# Minibinder mutations against the fluoride channel FluC

Target, the fluoride-specific ion channel FluC from Chitinophagaceae: MKAFLWVGLGGAMGSMLRFALQYFFNVGAFPWGTLGVNLAGCLLMGLFWGLADRGSMPDSGRQLLMSGFCGGFTTLSAFSQESNALLQQQRNLSFFLYAAGTFLGGLLATFAGYKAIPS

Starting binder, 68 residues: QNKEEVKSQLKDEFQRPQNVAIAVVEAAEEEADGDDEEEVEELKEVAKFVLPFTKTVYKLILKRAEAQ

Backbone model:
Amino acid sequence: MKAFLWVGLGGAMGSMLRFALQYFFNVGAFPWGTLGVNLAGCLLMGLFWGLADRGSMPDSGRQLLMSGFCGGFTTLSAFSQESNALLQQQRNLSFFLYAAGTFLGGLLATFAGYKAIPS
Amino acid sequence: QNKEEVKSQLKDEFQRPQNVAIAVVEAAEEEADGDDEEEVEELKEVAKFVLPFTKTVYKLILKRAEAQ
């Protein structure tokens, strides 16, 4: 039961910060804000994953930070909407770079975050 | 987008986290008995930061929108 409360608090803070960063940085023709929050969220997830593997994070911390904050801070739905908008604008190069950058960048960022925590 | 629409969107986007924080505190207080009292206090402490955090973020965004 309390797990949902931790996740809710984290999600509220994560989604609010994501909205702010998108507002500040999604101002031009390319969604830099959405790219940034997704990459940073993947990096943070890797860091939290590494801390959790070391036993340095209690269950409430995983619920607050990993499920909650990172869950609210990253967004597949905004990425999907923006990707489709790029295709509808016939900006195919921008679409490819955005999709590849998000997918590959996210994988690398999570891996880098995980490896940054020494075992 | 005109400034009235931006302000309306900002108010909506920042009221939700505050409502979540209030609901979490109320739920934690209903469950505050016996063996989980320490976790409830931790929940309350984290929830306390949501309000000032949201106000700070809200003010920064509004200041940027009014400057443009």
């Amino acid at each position: 039961m309390k797990a949902f409360l931790w996740v809710g608090l984290g999600g509220a803070m994560g989604s609010m910060l994501r909205f702010a960063l998108q507002y500040f940085f999604n101002v031009g023709a390319f969604p830099w804000g959405t790219l940034g929050v997704n990459l940073a969220g993947c990096l943070l997830m890797g860091l939290f994953w590494g801390l959790a593997d070391r036993g340095s994070m209690p269950d409430s911390g995983r619920q607050l930070l990993m499920s909650g904050f990172c869950g609210g801070f990253t967004t597949l739905s905004a990425f999907s909407q923006e990707s489709n908008a790029l295709l509808q604008q016939q900006r195919n190069l921008s679409f490819f770079l955005y999709a590849a950058g998000t997918f590959l960048g996210g994988l690398l960022a999570t891996f880098a975050g995980y490896k940054a925590i020494p075992s | 987008q005109n400034k009235e629409e931006v302000k309306s969107q900002l108010k909506d986007e920042f009221q939700r986290p505050q409502n979540v924080a209030i609901a979490v505190v109320e739920a934690a207080e209903e469950e505050a008995d016996g063996d989980d009292e320490e976790e409830v206090e931790e929940l309350k402490e984290v929830a306390k930061f949501v309000l000032p955090f949201t106000k700070t973020v809200y003010k920064l965004i509004l200041k940027r929108a009014e400057a443009q």

The site was a mostly helical, hydrophobic surface on the target. Lys2, Leu5 and Trp6 marked one end, Leu9, Ala12, Met13 and Met16 the middle, and Phe19, Ala20, Tyr23 and Phe24 the other end. The binder covered it with two helices. All structures and outcomes were computed, not measured by experiment.

## Trial 1: Pro17Asn

When Pro17Asn was applied, binding was predicted to strengthen. In binder helix 1, proline had rested against target Met16. Asparagine instead met target Ala12 and hydrogen-bonded to its backbone. Gaining a donor that proline lacks probably helped, and this design became the running best.

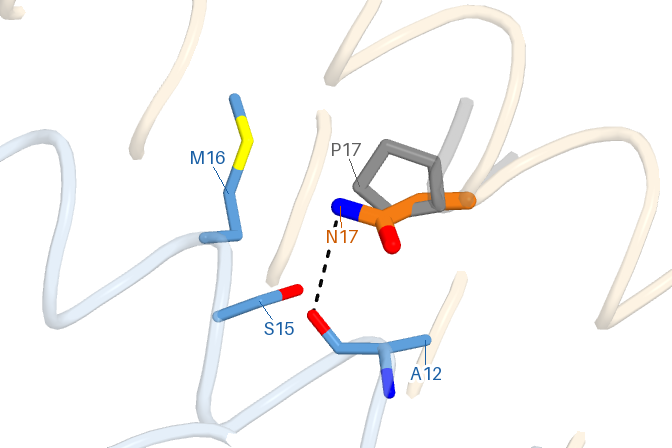
Pro17Asn near target Ala12, Ser15 and Met16, with the old side chain gray, the new one orange and target residues blue. Here and below, any dashes link polar atoms that lie close in one sampled model; only those that persist from model to model count as bonds in the text.

## Trial 2: Gln9Leu and Ile61Leu

With Gln9Leu and Ile61Leu, the binder was expected to bind less avidly than the running best. Binder Gln9 had touched target Phe19, while Ile61 in helix 2 had met target Phe19, Ala20 and Tyr23. The variant could not be placed reliably. Leucine's different branching may have fitted this patch poorly.

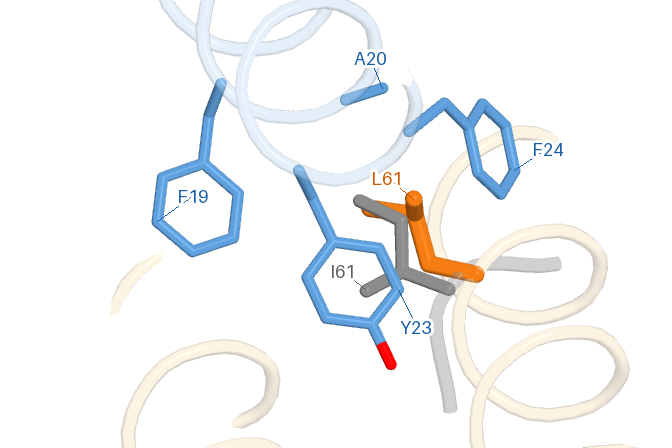
Ile61Leu near target Phe19, Ala20, Tyr23 and Phe24.

## Trial 3: Asp36Phe, Leu43Ile and Val46Met

Following Asp36Phe, Leu43Ile and Val46Met in helix 2, the modelled complex was less stable. Phenylalanine could not keep aspartate's salt bridge to target Lys2. Binder Glu31 also lost its bridge, though Glu39 gained one. Ile43 lost touch with that lysine, while Met46 kept valine's partners. Poorer charge pairing was a plausible cause.

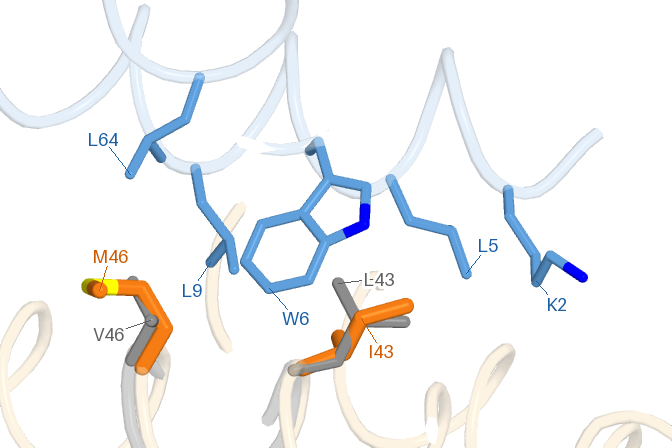
Leu43Ile and Val46Met near target Lys2, Leu5, Trp6, Leu9 and Leu64.

## Trial 4: Val20Gln and Leu43Tyr

When Val20Gln and Leu43Tyr were applied, predicted binding weakened sharply. Valine had lain against target Gly8 and Ala12, and leucine against target Lys2, Leu5 and Trp6. No dependable arrangement emerged, but larger, more polar side chains may have disrupted this close packing.

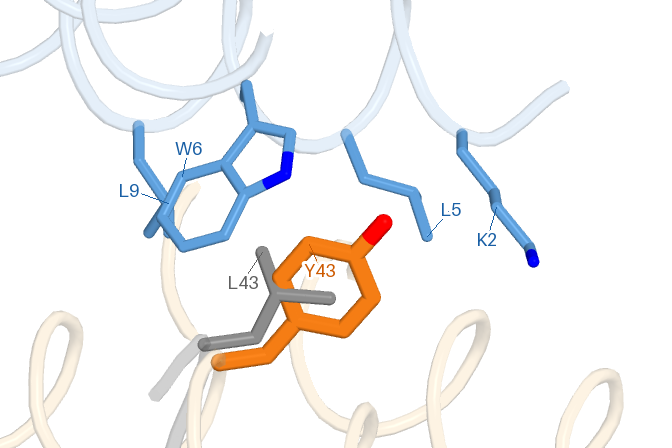
Leu43Tyr near target Lys2, Leu5, Trp6 and Leu9.

## Trial 5: Val6Thr, Glu39Asn and Tyr58Phe

With Val6Thr, Glu39Asn and Tyr58Phe, expected affinity was much lower. Valine had contacted target Tyr23, glutamate had hydrogen-bonded to target Trp6, and tyrosine had grazed target Met16. The new contacts were uncertain, although the shorter, neutral asparagine might have missed the tryptophan.

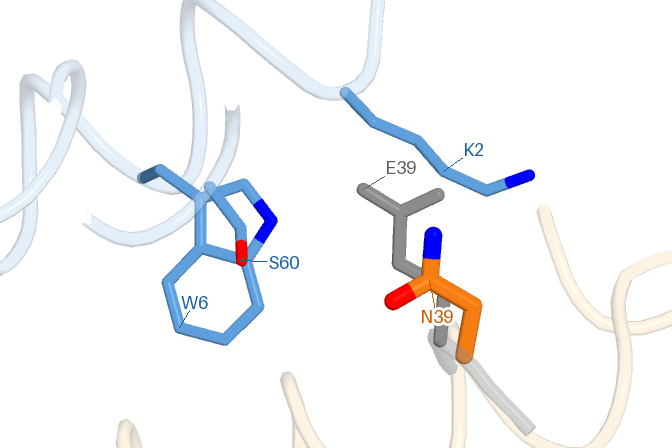
Glu39Asn near target Lys2, Trp6 and Ser60.

## Trial 6: Ala21Arg and Val50Ile

Following Ala21Arg and Val50Ile, the complex was computed to be less stable. Alanine had just reached target Leu9, and valine had rested on target Met13. The binder's placement was unclear, but added bulk and charge could have suited this nonpolar stretch badly.

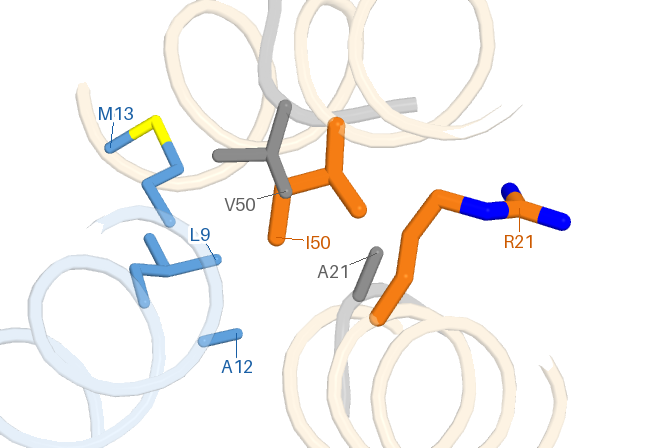
Val50Ile and Ala21Arg near target Leu9, Ala12 and Met13.

## Trial 7: Glu42Leu and Val50Trp

When Glu42Leu and Val50Trp were introduced, binding was predicted to weaken greatly. These helix 2 positions had contacted target Trp6 and Met13, respectively. A large indole in valine's place may have crowded the interface, though there was no trustworthy structure to show it.

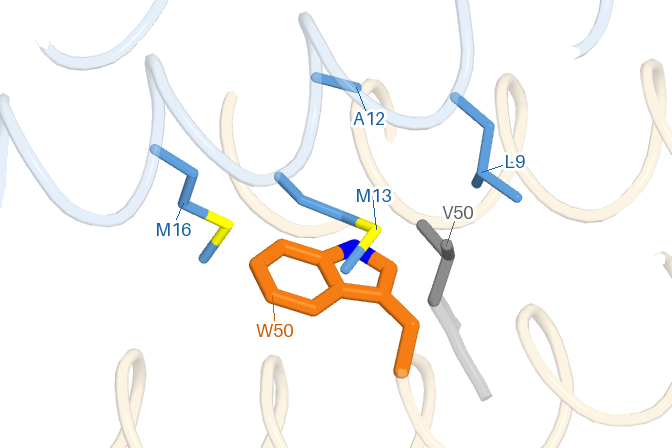
Val50Trp near target Leu9, Ala12, Met13 and Met16.

## Trial 8: Leu43Ile and Val57Ile

With Leu43Ile and Val57Ile, the binder was expected to bind more avidly. In helix 2, Ile43 kept target Lys2, Leu5 and Trp6, while Ile57 reached target Leu17 as well as Met16. Binder Phe14 also met target Met16, and binder Asn17 hydrogen-bonded to target Ser15. The extra carbon at position 57 may have filled spare room. Both mutations joined the running best.

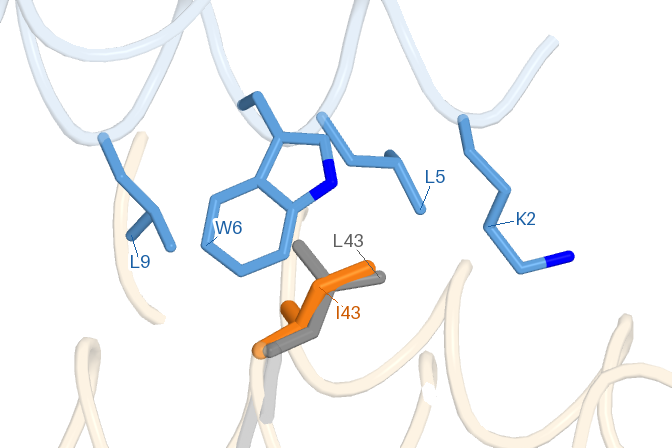
Leu43Ile near target Lys2, Leu5, Trp6 and Leu9.

## Trial 9: Leu10Ile, Leu60Ala and Ile61Tyr

Following Leu10Ile, Leu60Ala and Ile61Tyr, the modelled complex was far less stable. The original residues had together covered target Phe19, Ala20, Tyr23 and Phe24. The new geometry was unreliable, but alanine may have left a gap while tyrosine crowded the target's rings.

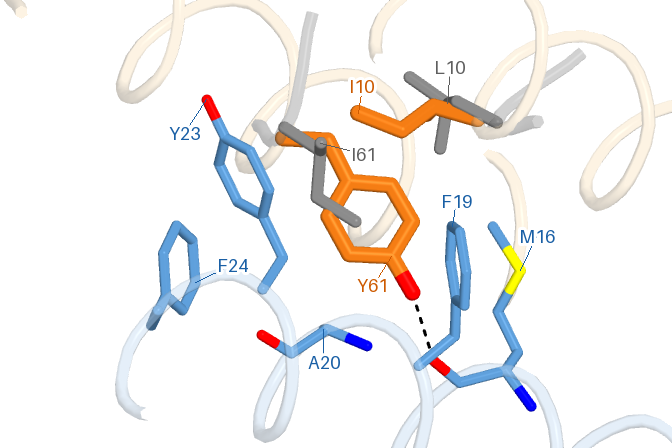
Ile61Tyr and Leu10Ile near target Met16, Phe19, Ala20, Tyr23 and Phe24.

## Trial 10: Phe49Lys and Ile61Tyr

When Phe49Lys and Ile61Tyr were applied, predicted binding fell steeply. Lysine put a charge where phenylalanine had met target Met13, and the binder again had no clear placement. Suspicion of tyrosine at position 61 grew, although neither trial isolated it.

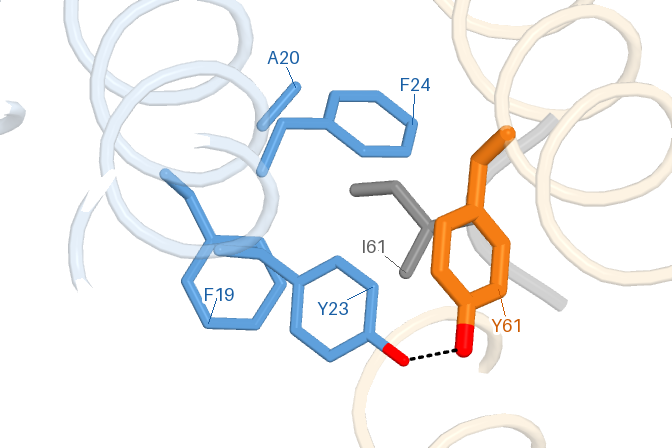
Ile61Tyr near target Phe19, Ala20, Tyr23 and Phe24.

## Trial 11: Glu39His, Glu42Asn and Phe53Tyr

With Glu39His, Glu42Asn and Phe53Tyr, the binder was expected to hold less tightly. In helix 2, His39 lost the hydrogen bond to target Trp6, while Asn42 still touched that ring. Binder Tyr53 gained a hydrogen bond to the backbone of target Met13. That gain apparently did not cover the losses, which included binder Asn17's bond to target Ser15 and binder Glu31's salt bridge.

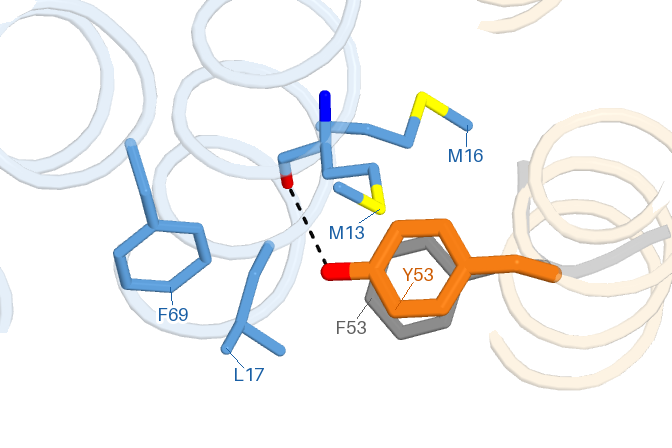
Phe53Tyr near target Met13, Met16, Leu17 and Phe69.

## Trial 12: Val24Met and Ala27Val

Following Val24Met and Ala27Val in helix 1, the computed stability of the complex dropped greatly. Methionine kept target Leu5 and Leu9 and added Gly8, while valine met target Leu5 more fully. These contacts did not explain the drop, though extra bulk might have wedged the helices apart.

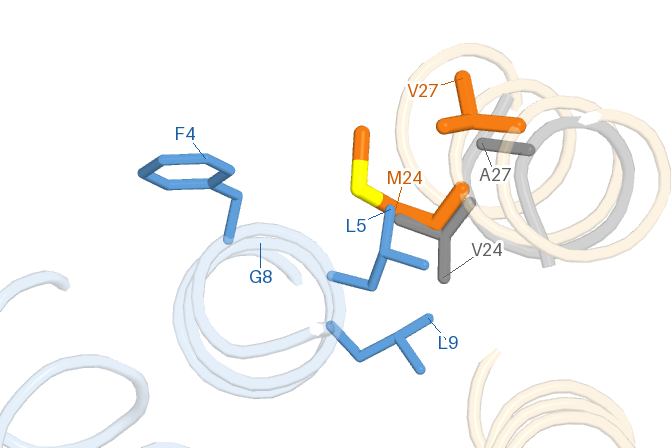
Val24Met and Ala27Val near target Phe4, Leu5, Gly8 and Leu9.

## Trial 13: Val24Ile and Val50Leu

When Val24Ile and Val50Leu were applied, modelled binding became much weaker. Isoleucine traded target Leu5 for Gly8, and leucine traded target Leu9 for Ala12. Binder Gln9 and Leu10 lost target Phe19, and binder Phe14 lost target Met16, suggesting that the larger side chains had displaced helix 1.

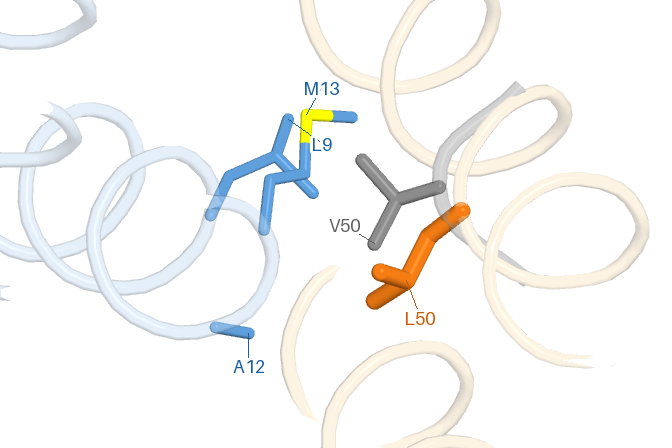
Val50Leu near target Leu9, Ala12 and Met13.

## Trial 14: Leu60Ile and Ile61Val

With Leu60Ile and Ile61Val, the binder was predicted to bind far more avidly. Near the end of helix 2, Ile60 kept target Phe24, while Val61 kept target Ala20 and Tyr23 but released Phe19 and Phe24. Binder Glu31 lost its salt bridge. The contacts did not account for the gain, but a smaller side chain may have let the helix settle better. Both mutations were carried forward.

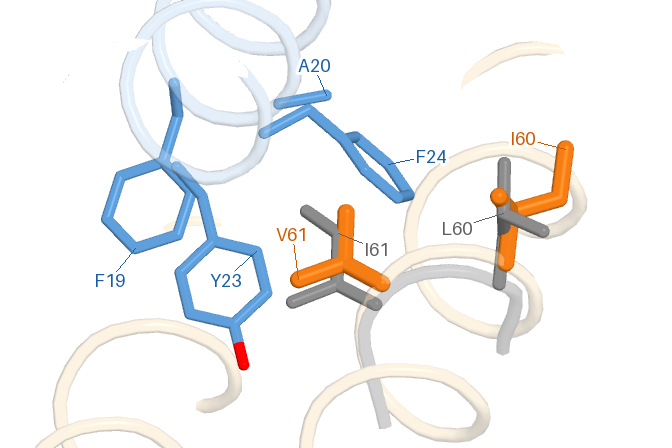
Ile61Val and Leu60Ile near target Phe19, Ala20, Tyr23 and Phe24.

## Trial 15: Phe14Gln and Asn17Glu

Following Phe14Gln and Asn17Glu in helix 1, the modelled complex was much less stable. Both new residues touched target Met16, but the hydrogen bond to target Ser15 disappeared. Placing an amide and a carboxylate against a hydrophobic surface was probably costly, even though binder Glu31 recovered its salt bridge.

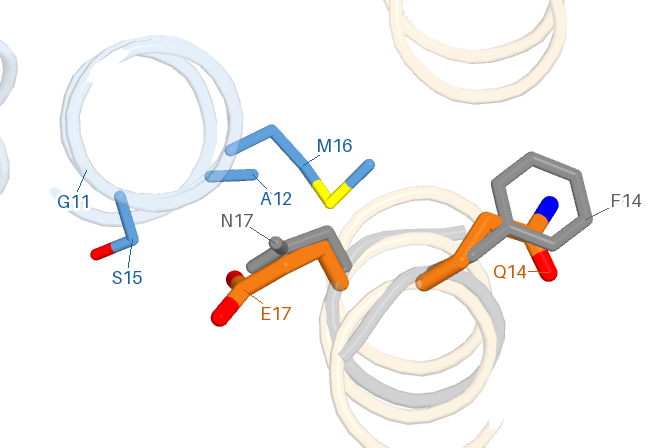
Asn17Glu and Phe14Gln near target Gly11, Ala12, Ser15 and Met16.

## Trial 16: Phe14Tyr, Val24Ala and Ala65Ile

When Phe14Tyr, Val24Ala and Ala65Ile were applied, predicted binding strengthened. Tyrosine kept target Met16, alanine kept target Leu5 and Leu9, and isoleucine firmed up a glancing contact with target Tyr23. Binder Asn17 regained its bond to the target Ala12 backbone, binder Ala27 settled against target Leu5, and binder Glu31 paired with target Lys2. Less bulk at position 24 may have eased the fit of helix 1. All three entered the running best.

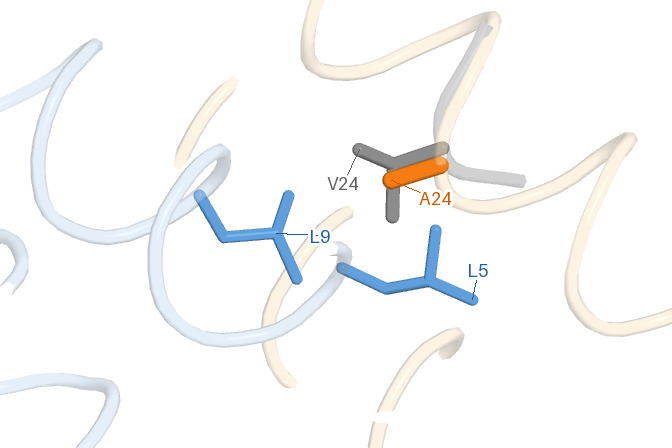
Val24Ala near target Leu5 and Leu9.

## Trial 17: Glu31Val and Glu39His

With Glu31Val and Glu39His, expected affinity declined. Valine gave up the salt bridge to target Lys2 and only brushed target Met1. Histidine stayed beside the lysine but lost target Trp6 and its hydrogen bond. Removing both carboxylates probably loosened this end of the interface.

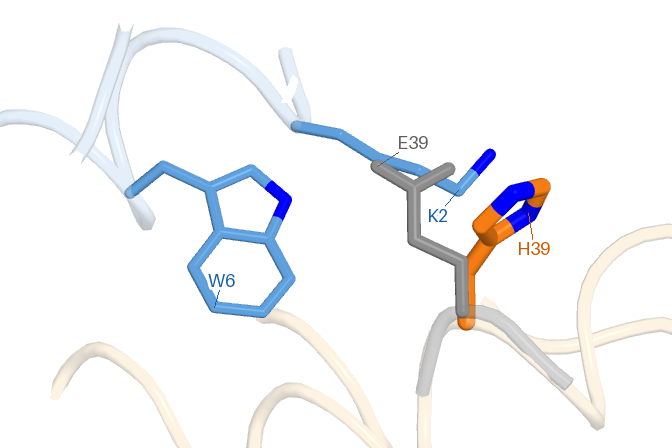
Glu39His near target Lys2 and Trp6.

## What the target wants from a binder

The best design came from trial 16 and carried Phe14Tyr, Pro17Asn, Val24Ala, Leu43Ile, Val57Ile, Leu60Ile, Ile61Val and Ala65Ile. Its interface was modelled with confidence, and its predicted binding far exceeded that of the starting binder.

Final sequence: QNKEEVKSQLKDEYQRNQNVAIAAVEAAEEEADGDDEEEVEEIKEVAKFVLPFTKTIYKIVLKRIEAQ

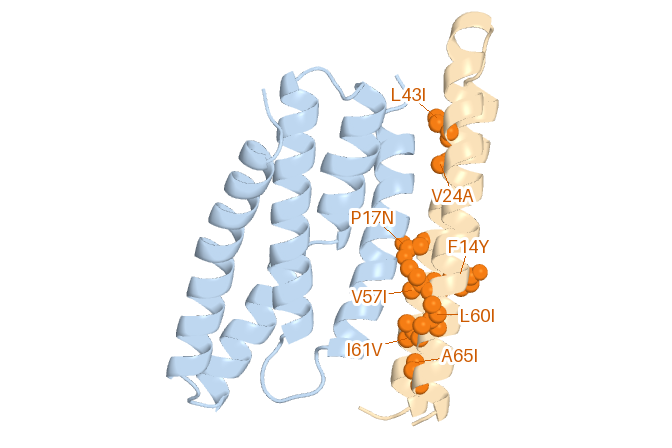
The final complex, with the target pale blue, the binder pale orange and side chains that differ from the start as orange spheres.

The predictions favored compact hydrophobic side chains along the target helix: alanine at binder positions 24 and 27 facing target Leu5, valine at 50 facing target Leu9 and Met13, and valine at 61 facing target Ala20 and Tyr23. Isoleucines at 43, 57, 60 and 65 and an aromatic ring at 14 extended this surface.

They also favored polar groups with specific partners. Binder Asn17 bonded to target Ser15 and the Ala12 backbone, binder Glu31 and Asp36 paired with target Lys2, and binder Glu39 bonded to target Trp6. The Glu31 bridge appeared dispensable, since one large gain came despite its loss.

The predictions argued against added bulk at binder positions 24, 27 and 50, leucine or tyrosine at 61, new charges at 17, 21 and 49, and removing the acids at 36 and 39. Only Pro17Asn was tested alone, so the other preferences remained inferences from combined mutations.